# Designing a minibinder for a Fervidobacterium DUF4911 protein

The target is a DUF4911 domain-containing protein from Fervidobacterium.

Target sequence: MKKMDEINDILEYDILVRINKEDVHILNYLLEAEDNTMNIRSFEGEFLKVIATKDTVIDAIKLLESARAIVNLEIVKLNPNNGSAD

Starting binder sequence: PSEKFLEKLLEKAKNNPEAQRNVTRALMRRSFRLGLTPKEFGERYASVFKKFGIEYELISENAFRVYFKSGYYIDAKITGNRLNDELRKRQ

In silico complex, binder last:
Amino acid sequence: MKKMDEINDILEYDILVRINKEDVHILNYLLEAEDNTMNIRSFEGEFLKVIATKDTVIDAIKLLESARAIVNLEIVKLNPNNGSAD
Amino acid sequence: PSEKFLEKLLEKAKNNPEAQRNVTRALMRRSFRLGLTPKEFGERYASVFKKFGIEYELISENAFRVYFKSGYYIDAKITGNRLNDELRKRQ
Repeated sequence: MKKMDEINDILEYDILVRINKEDVHILNYLLEAEDNTMNIRSFEGEFLKVIATKDTVIDAIKLLESARAIVNLEIVKLNPNNGSAD
Repeated sequence: PSEKFLEKLLEKAKNNPEAQRNVTRALMRRSFRLGLTPKEFGERYASVFKKFGIEYELISENAFRVYFKSGYYIDAKITGNRLNDELRKRQ
């Protein structure tokens, strides 16, 4: 369990990605280019939800943007969170 | 990943140096987790890399390099149970 300080530091980001189901395995492969950059949390409809930390989110976005050369995807939303729901 | 899977991805990435690097790094890390040595990695994938102007160089049993047409290369070294790599530019 991550410890919460009263300062409410932002620890993680939820990244919502629109992507076709048949392309998710390619993205999953490409995520291995960086260790611990982001984790896939769920996939519903056309939307993949991934999570990154404050220390990795910039690299995660760069990796996702670079992956657009290979798969049709779009970063739809980027939401900070306090990390309590991991 | 199969040689054909790699070829498909490199074809899609052929005009995007960052994408080529990321495809390559993903392959390196996946292969390392599966227990491939630098030598075995080269034996499996160097011919596919060469089709796209990407050159593989075995340095030692625990070190290798992958050179891209952009003039950059990945300098990779295994230390203990970790694969470390850095992107470098040819002088």

All structures here are computed rather than measured, so every effect on binding is a prediction.

## The helices around target Y29

The first variant swaps F to S at position 5 and V to W at position 23 of the binder. It comes out far behind in the prediction, so the starting design remains the reference, the best design so far. There, F5 in the binder's first helix rests against target Y29, while V23 in the second helix forms a backbone hydrogen bond with the same tyrosine. The variant cannot be placed reliably on the target. Serine gives up an aromatic surface and tryptophan demands much more room, so either could be responsible.

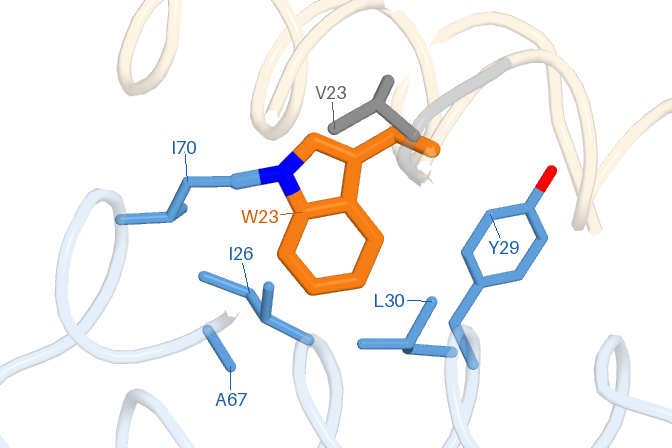
V to W at binder position 23 near target Y29, L30 and I70, with the old side chain gray, the new one orange and target residues blue. These views use one predicted model apiece and draw its polar contacts as dashes; some don't hold up in repeat predictions, and the text doesn't count them.

The next variant combines F to V at position 5 with A to V at position 26. It is predicted to bind far worse and is set aside. In the reference, the small binder A26 nestles against target Y29, E32 and A33. Valine adds bulk there while offering less reach than phenylalanine at position 5, and again no dependable binding arrangement emerges.

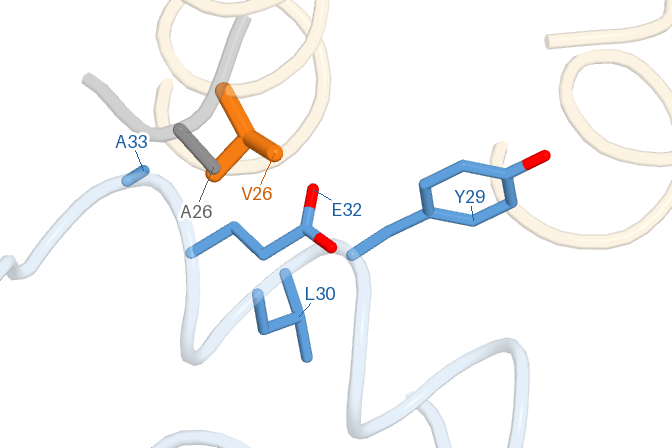
A to V at binder position 26, with target Y29, L30, E32 and A33.

Pairing F to V at position 5 with L to F at position 9 has a strongly negative predicted effect, and the reference stands. Binder L9 normally lies against target I26 and Y29, one helical turn from F5. Moving the aromatic ring along the helix leaves the model without a trustworthy complex. All these variants remove F5, which suggests that its ring matters, although each carries a second swap.

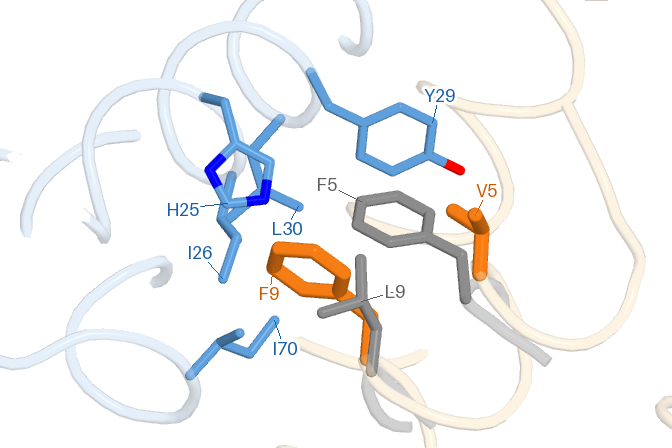
F to V at binder position 5 and L to F at position 9, laid onto the reference pose, with target H25, I26, Y29, L30 and I70.

## Along the binder's second helix

Swapping N to L at position 22 and R to K at position 30 is expected to enhance affinity, and this variant becomes the reference. Binder N22 donates or accepts a hydrogen bond at target S66, whereas leucine settles among target L30, L63, S66 and A67, a largely nonpolar patch. Binder K30 only grazes target E32, giving up the arginine's salt bridge, and binder R29 gains a hydrogen bond to that glutamate's backbone. Burying the leucine is a plausible source of the gain, but the swaps are not separated.

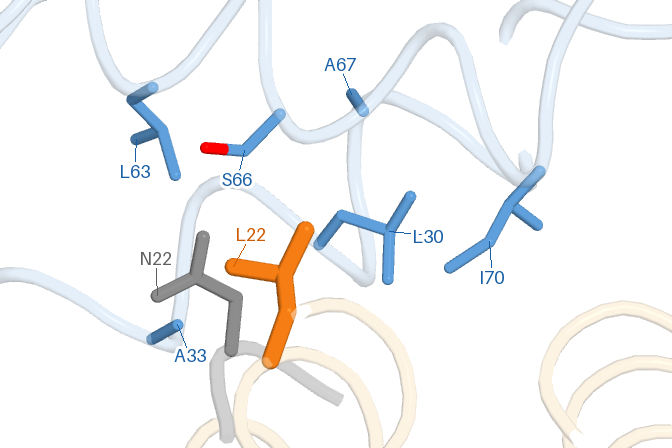
N to L at binder position 22, with target L30, A33, L63, S66, A67 and I70.

With K to R at position 30 and R to T at position 33, the binder is predicted to bind worse, and neither swap is kept. The restored R30 leans on target Y29 instead of recovering its salt bridge to target E32. Binder R33 does pair with E32, but the short, neutral threonine makes no lasting contact. Leaving that acidic group without its partner may explain the decline.

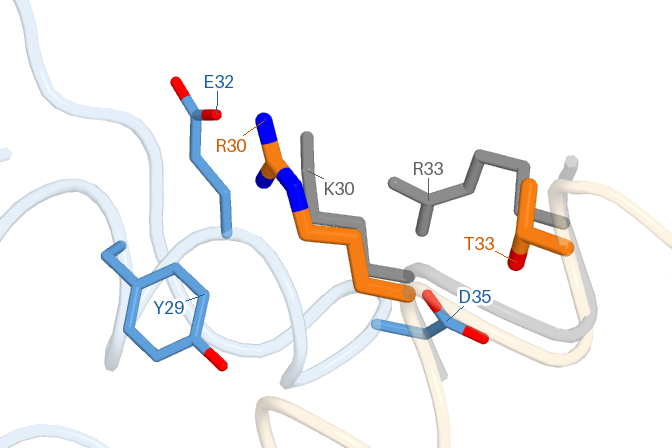
K to R at binder position 30 and R to T at position 33, with target Y29, E32 and D35.

On its own, A to V at position 26 leaves predicted binding about the same, so the reference keeps alanine. Valine retains the contacts with target Y29, E32 and A33 and also reaches target L30. Binder K30 picks up target Y29 and a salt bridge to E32, while binder L22 loses target L63. The site evidently accepts a little more bulk. That points toward position 5 as the trouble in the earlier pairing, although the background has since changed.

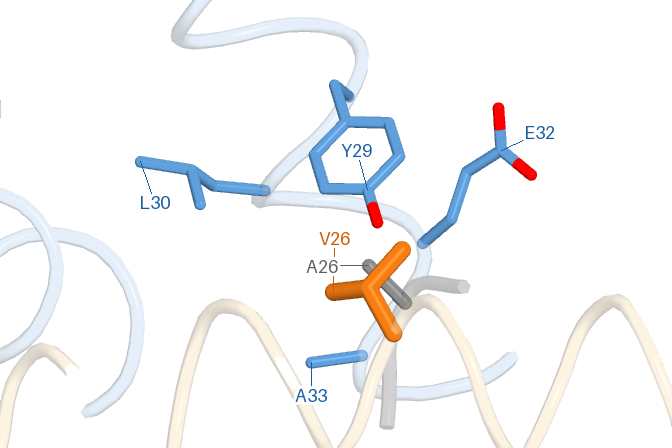
A to V at binder position 26 as a single swap, with target Y29, L30, E32 and A33.

A variant with R to F at position 29 comes out ahead in the prediction and takes over as the reference. The arginine hydrogen-bonds to the backbone of target E32, touches A33 and forms a salt bridge with D35. Phenylalanine abandons the polar links and lies against target E32 and A33. Nearby, binder K30 gains a salt bridge to E32 and binder A26 meets target L30, while binder L9, L22 and V23 give up some contact. Exposed salt bridges compete with water, so a ring covering the alanine and the glutamate's carbon chain may be worth more.

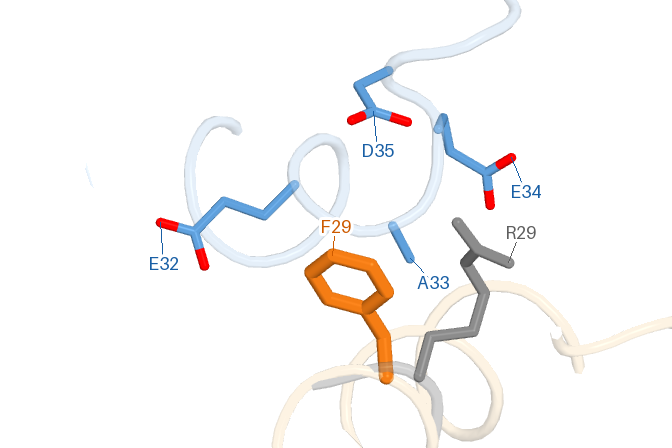
R to F at binder position 29, with target E32, A33, E34 and D35.

## Around target S66 and I70

The swaps P to E at position 1 and A to V at position 13 are expected to reduce affinity sharply, and both are dropped. Binder P1, at the tip of the chain, rests on target Y29, but glutamate finds no stable partner. In the first helix, V13 touches target I70 just as alanine does. Binder L22 gains I70 and loses target A67, and binder N16 leaves target A69. Losing the proline contact or crowding I70 could each contribute.

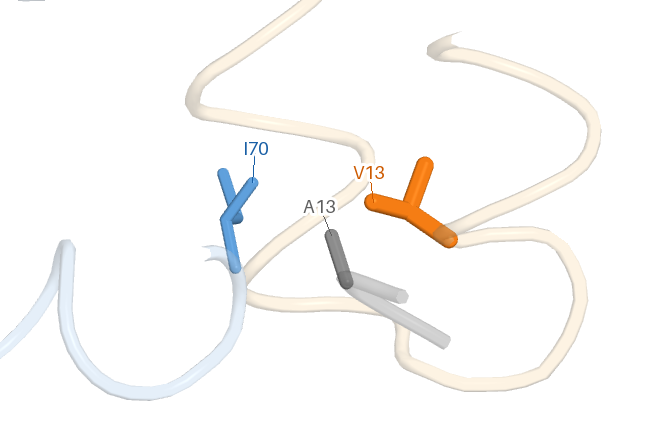
A to V at binder position 13, with target I70.

Changing L to R at position 22 and L to I at position 27 makes the binder far less likely to bind, by the model, so the reference is unchanged. Arginine forms a salt bridge with target E34 and a hydrogen bond with S66, but forfeits the leucine's packing on target L30 and A67. Isoleucine only brushes target Y29, with which binder L27 makes a backbone hydrogen bond. The new polar links apparently do not repay what the two swaps remove.

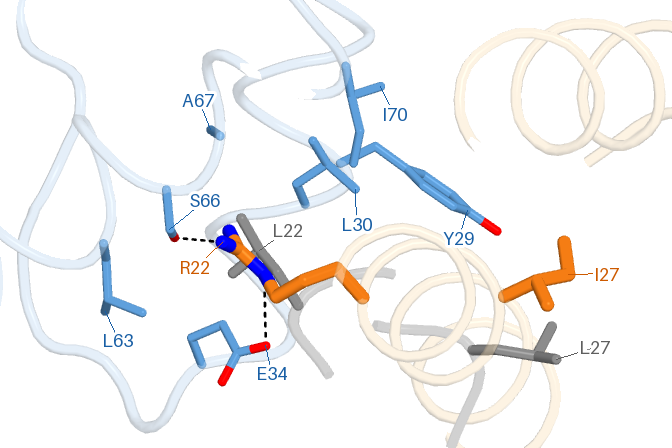
L to R at binder position 22 and L to I at position 27, with target Y29, L30, E34, S66 and A67.

Next come V to I at position 23 and F to T at position 29. The predicted effect is large and negative, and neither is carried forward. Binder I23 preserves the contact with target I70 and adds a backbone hydrogen bond to target Y29. Binder T29 still touches target A33 but no longer covers E32. The missing ring is the more visible loss, though strain from the larger isoleucine cannot be excluded.

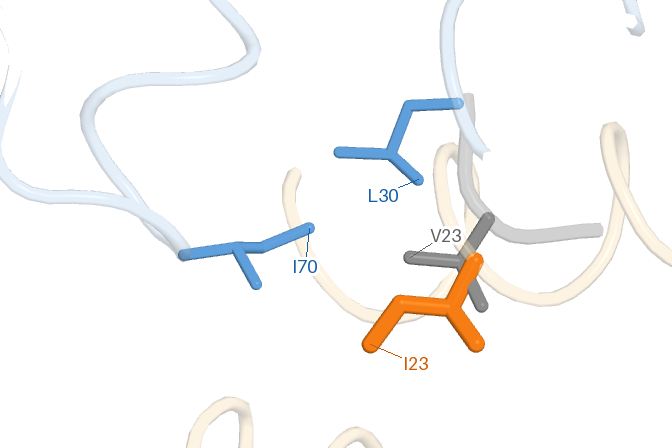
V to I at binder position 23, with target L30 and I70.

A variant carrying N to S at position 16 and E to H at position 18 is predicted to bind better and becomes the new reference. In the loop between the binder's helices, S16 has only a faint contact with target A69, against which asparagine packs. H18, early in the second helix, skims target S66 as the glutamate does. These contacts do not explain the gain. Elsewhere, binder R21 forms a salt bridge with target E34 and binder R25 packs against A33, while binder L22 leaves target L30. Removing a negative charge near an acidic surface may help.

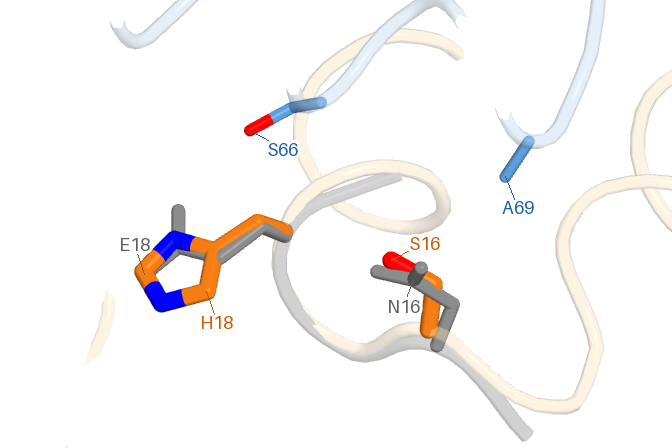
N to S at binder position 16 and E to H at position 18, with target S66 and A69.

## The acidic edge and the flanks of target Y29

Reversing the earlier swap, F to R at position 29, puts the binder behind in the prediction, so phenylalanine stays. Arginine recovers its hydrogen bond to the backbone of target E32 and its salt bridge with D35, while binder A26 loses target L30. The same preference now appears in two backgrounds, supporting the idea that this spot rewards a ring more than a complementary charge.

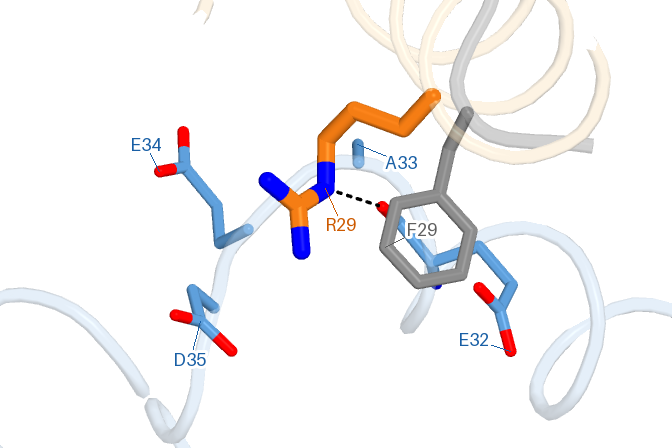
F to R at binder position 29, with target E32, A33, E34 and D35.

With P to V at position 1 and R to Y at position 21, the variant is predicted to bind much worse and is discarded. Valine still touches target Y29, but the neutral binder Y21 loses the salt bridge to target E34 and finds no lasting substitute. Binder A13, L22 and F29 also lose contact with target I70, A67 and E32, respectively. Either the missing charge or the loss of proline's rigidity could unsettle the fit.

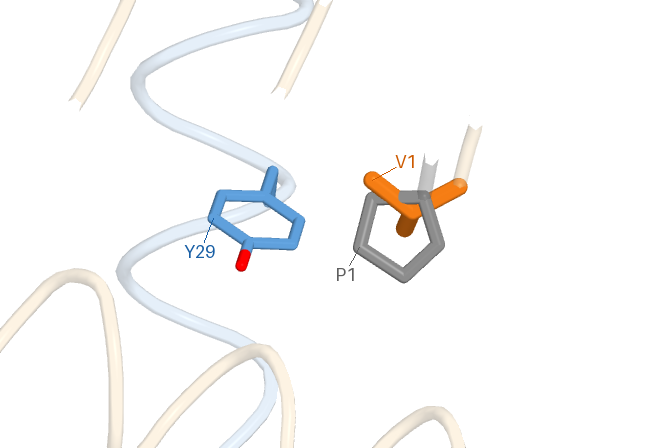
P to V at binder position 1, with target Y29.

The single swap K to W at position 12 is expected to reduce affinity, and lysine is retained. In the first helix, binder K12 lies against target I70, and tryptophan extends this contact to target I26. However, binder R21 loses its salt bridge to target E34, R25 stops packing on A33, and L27 loses its backbone hydrogen bond to Y29. The bulky ring may gain local surface at the cost of displacing the second helix.

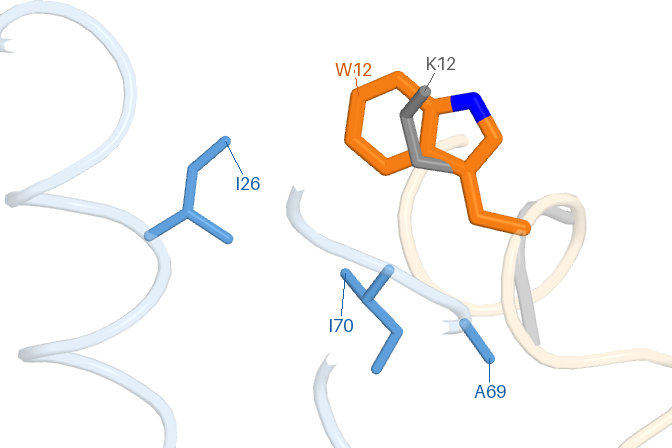
K to W at binder position 12, with target I26, A69 and I70.

Swapping F to Y at position 29 makes no appreciable difference to predicted binding, and the reference keeps phenylalanine. The binder's new tyrosine covers target E32 and A33 in the same way, and adds a hydrogen bond to target D35. The shared ring seems to do the useful work, while the extra bond may simply replace one made with water.

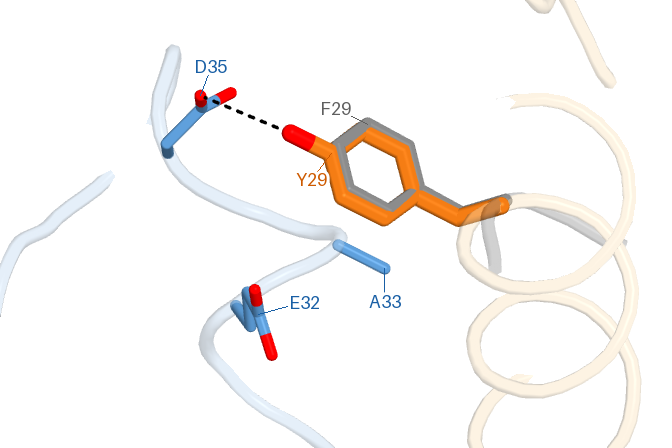
F to Y at binder position 29, with target E32, A33 and D35.

## From the connecting loop to the center

For S to L at position 16, the predicted effect is negative, so serine remains. Despite its size, leucine makes no more than glancing contact with target A69, much like serine. Binder L9 and L22 gain some packing, but A13 leaves target I70, R21 loses target E34, and R25 no longer packs on target A33. A large nonpolar side chain finds little to bury here and may disturb the loop that positions the helices.

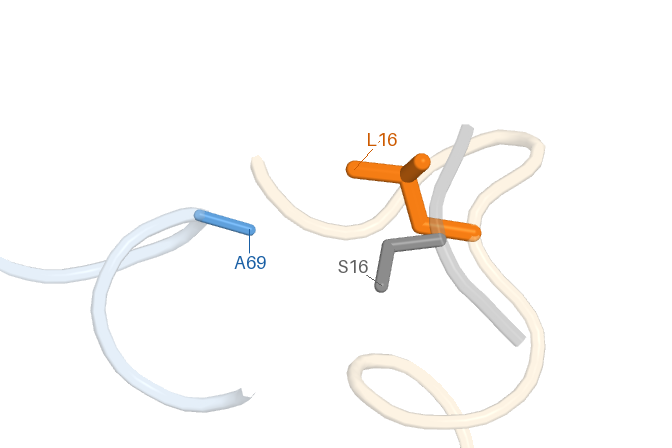
S to L at binder position 16, with target A69.

A variant with R to T at position 25 is less likely to bind, by the model, and is not adopted. From the second helix, binder R25 lies across target A33, hydrogen-bonds to its backbone and forms a salt bridge with E34. Threonine hardly reaches either residue. Arginine probably suits the site because its long carbon chain supplies packing while its charged tip meets oxygen atoms.

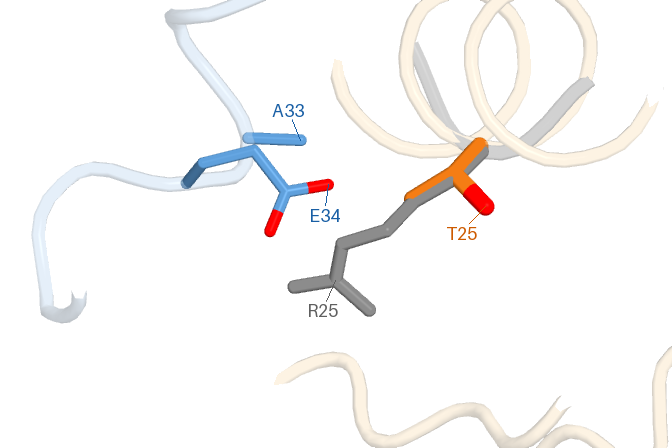
R to T at binder position 25, with target A33 and E34.

Combining P to M at position 1 with L to V at position 9 comes out far behind in the prediction, leaving the reference in place. Methionine maintains contact with target Y29, but the shorter binder V9 leaves that tyrosine and touches target I70 instead. Binder R21 also loses its salt bridge, and R25 its packing on target A33. Thinner packing around the tyrosine is a plausible cause, though the loss of proline may contribute too.

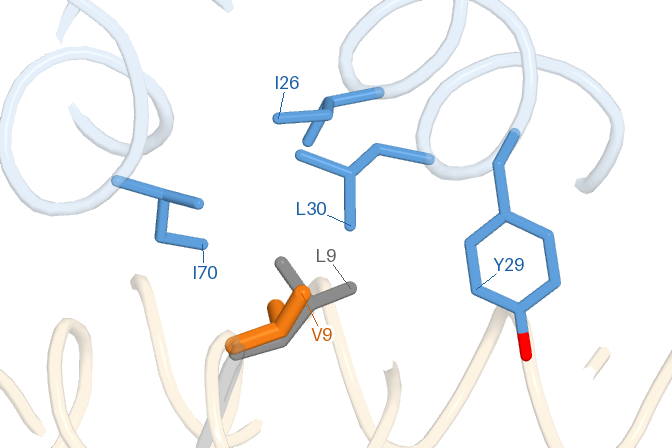
L to V at binder position 9, with target I26, Y29, L30 and I70.

Swapping A to W at position 26 is expected to reduce affinity greatly, and alanine is kept. Tryptophan touches the same target residues, Y29 and L30, but binder P1 and L9 lose their packing on Y29 and binder L27 loses its backbone hydrogen bond to it. A site that tolerates valine appears too tight for tryptophan, which may pry the surrounding contacts apart.

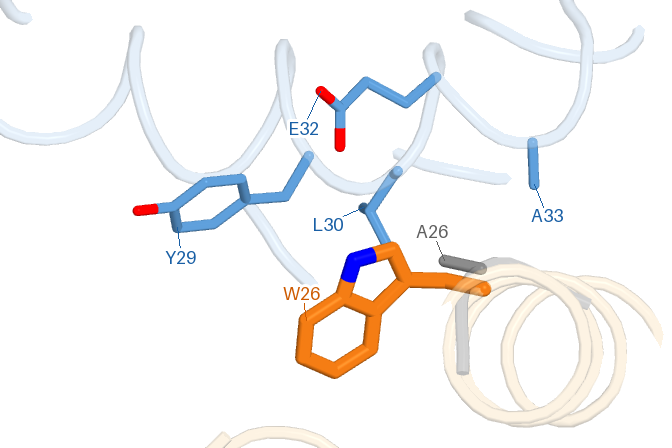
A to W at binder position 26, with target Y29, L30, E32 and A33.

## What the target wants from a binder

The best design overall carries N to S at position 16, E to H at position 18, N to L at position 22, R to F at position 29 and R to K at position 30. It is predicted to bind far better than the starting design, and its interface is modeled with confidence.

Final binder sequence: PSEKFLEKLLEKAKNSPHAQRLVTRALMFKSFRLGLTPKEFGERYASVFKKFGIEYELISENAFRVYFKSGYYIDAKITGNRLNDELRKRQ

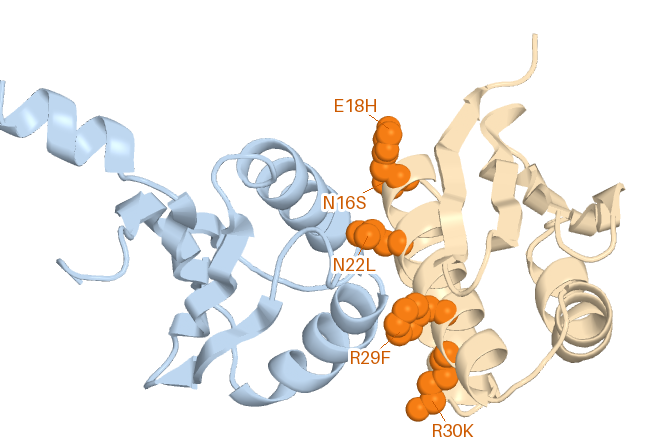
The final complex, with the target pale blue, the binder pale orange and side chains that differ from the start shown as orange spheres.

The predictions favor a close, mostly nonpolar fit around target Y29, supplied by binder P1, F5, L9 and A26, with a backbone hydrogen bond from L27. Position 26 should stay small, as alanine or valine. Every variant replacing P1, F5 or L9 falls far behind in the prediction, though always with another swap present. On the neighboring target helix, binder K12, A13, A19 and V23 surround I70, and leucine appears to suit binder position 22 against target S66 and A67.

Along the target's acidic edge, the predictions favor an aromatic ring at binder position 29 over target E32 and A33, and a long, positively charged arginine at position 25 reaching target E34. Binder R21 also pairs with E34, though its contribution is not isolated. They disfavor tryptophan at binder positions 12 and 26, leucine in the loop at 16, threonine at 25 and arginine at 29. An added contact is worth little in these models if it costs the fit elsewhere.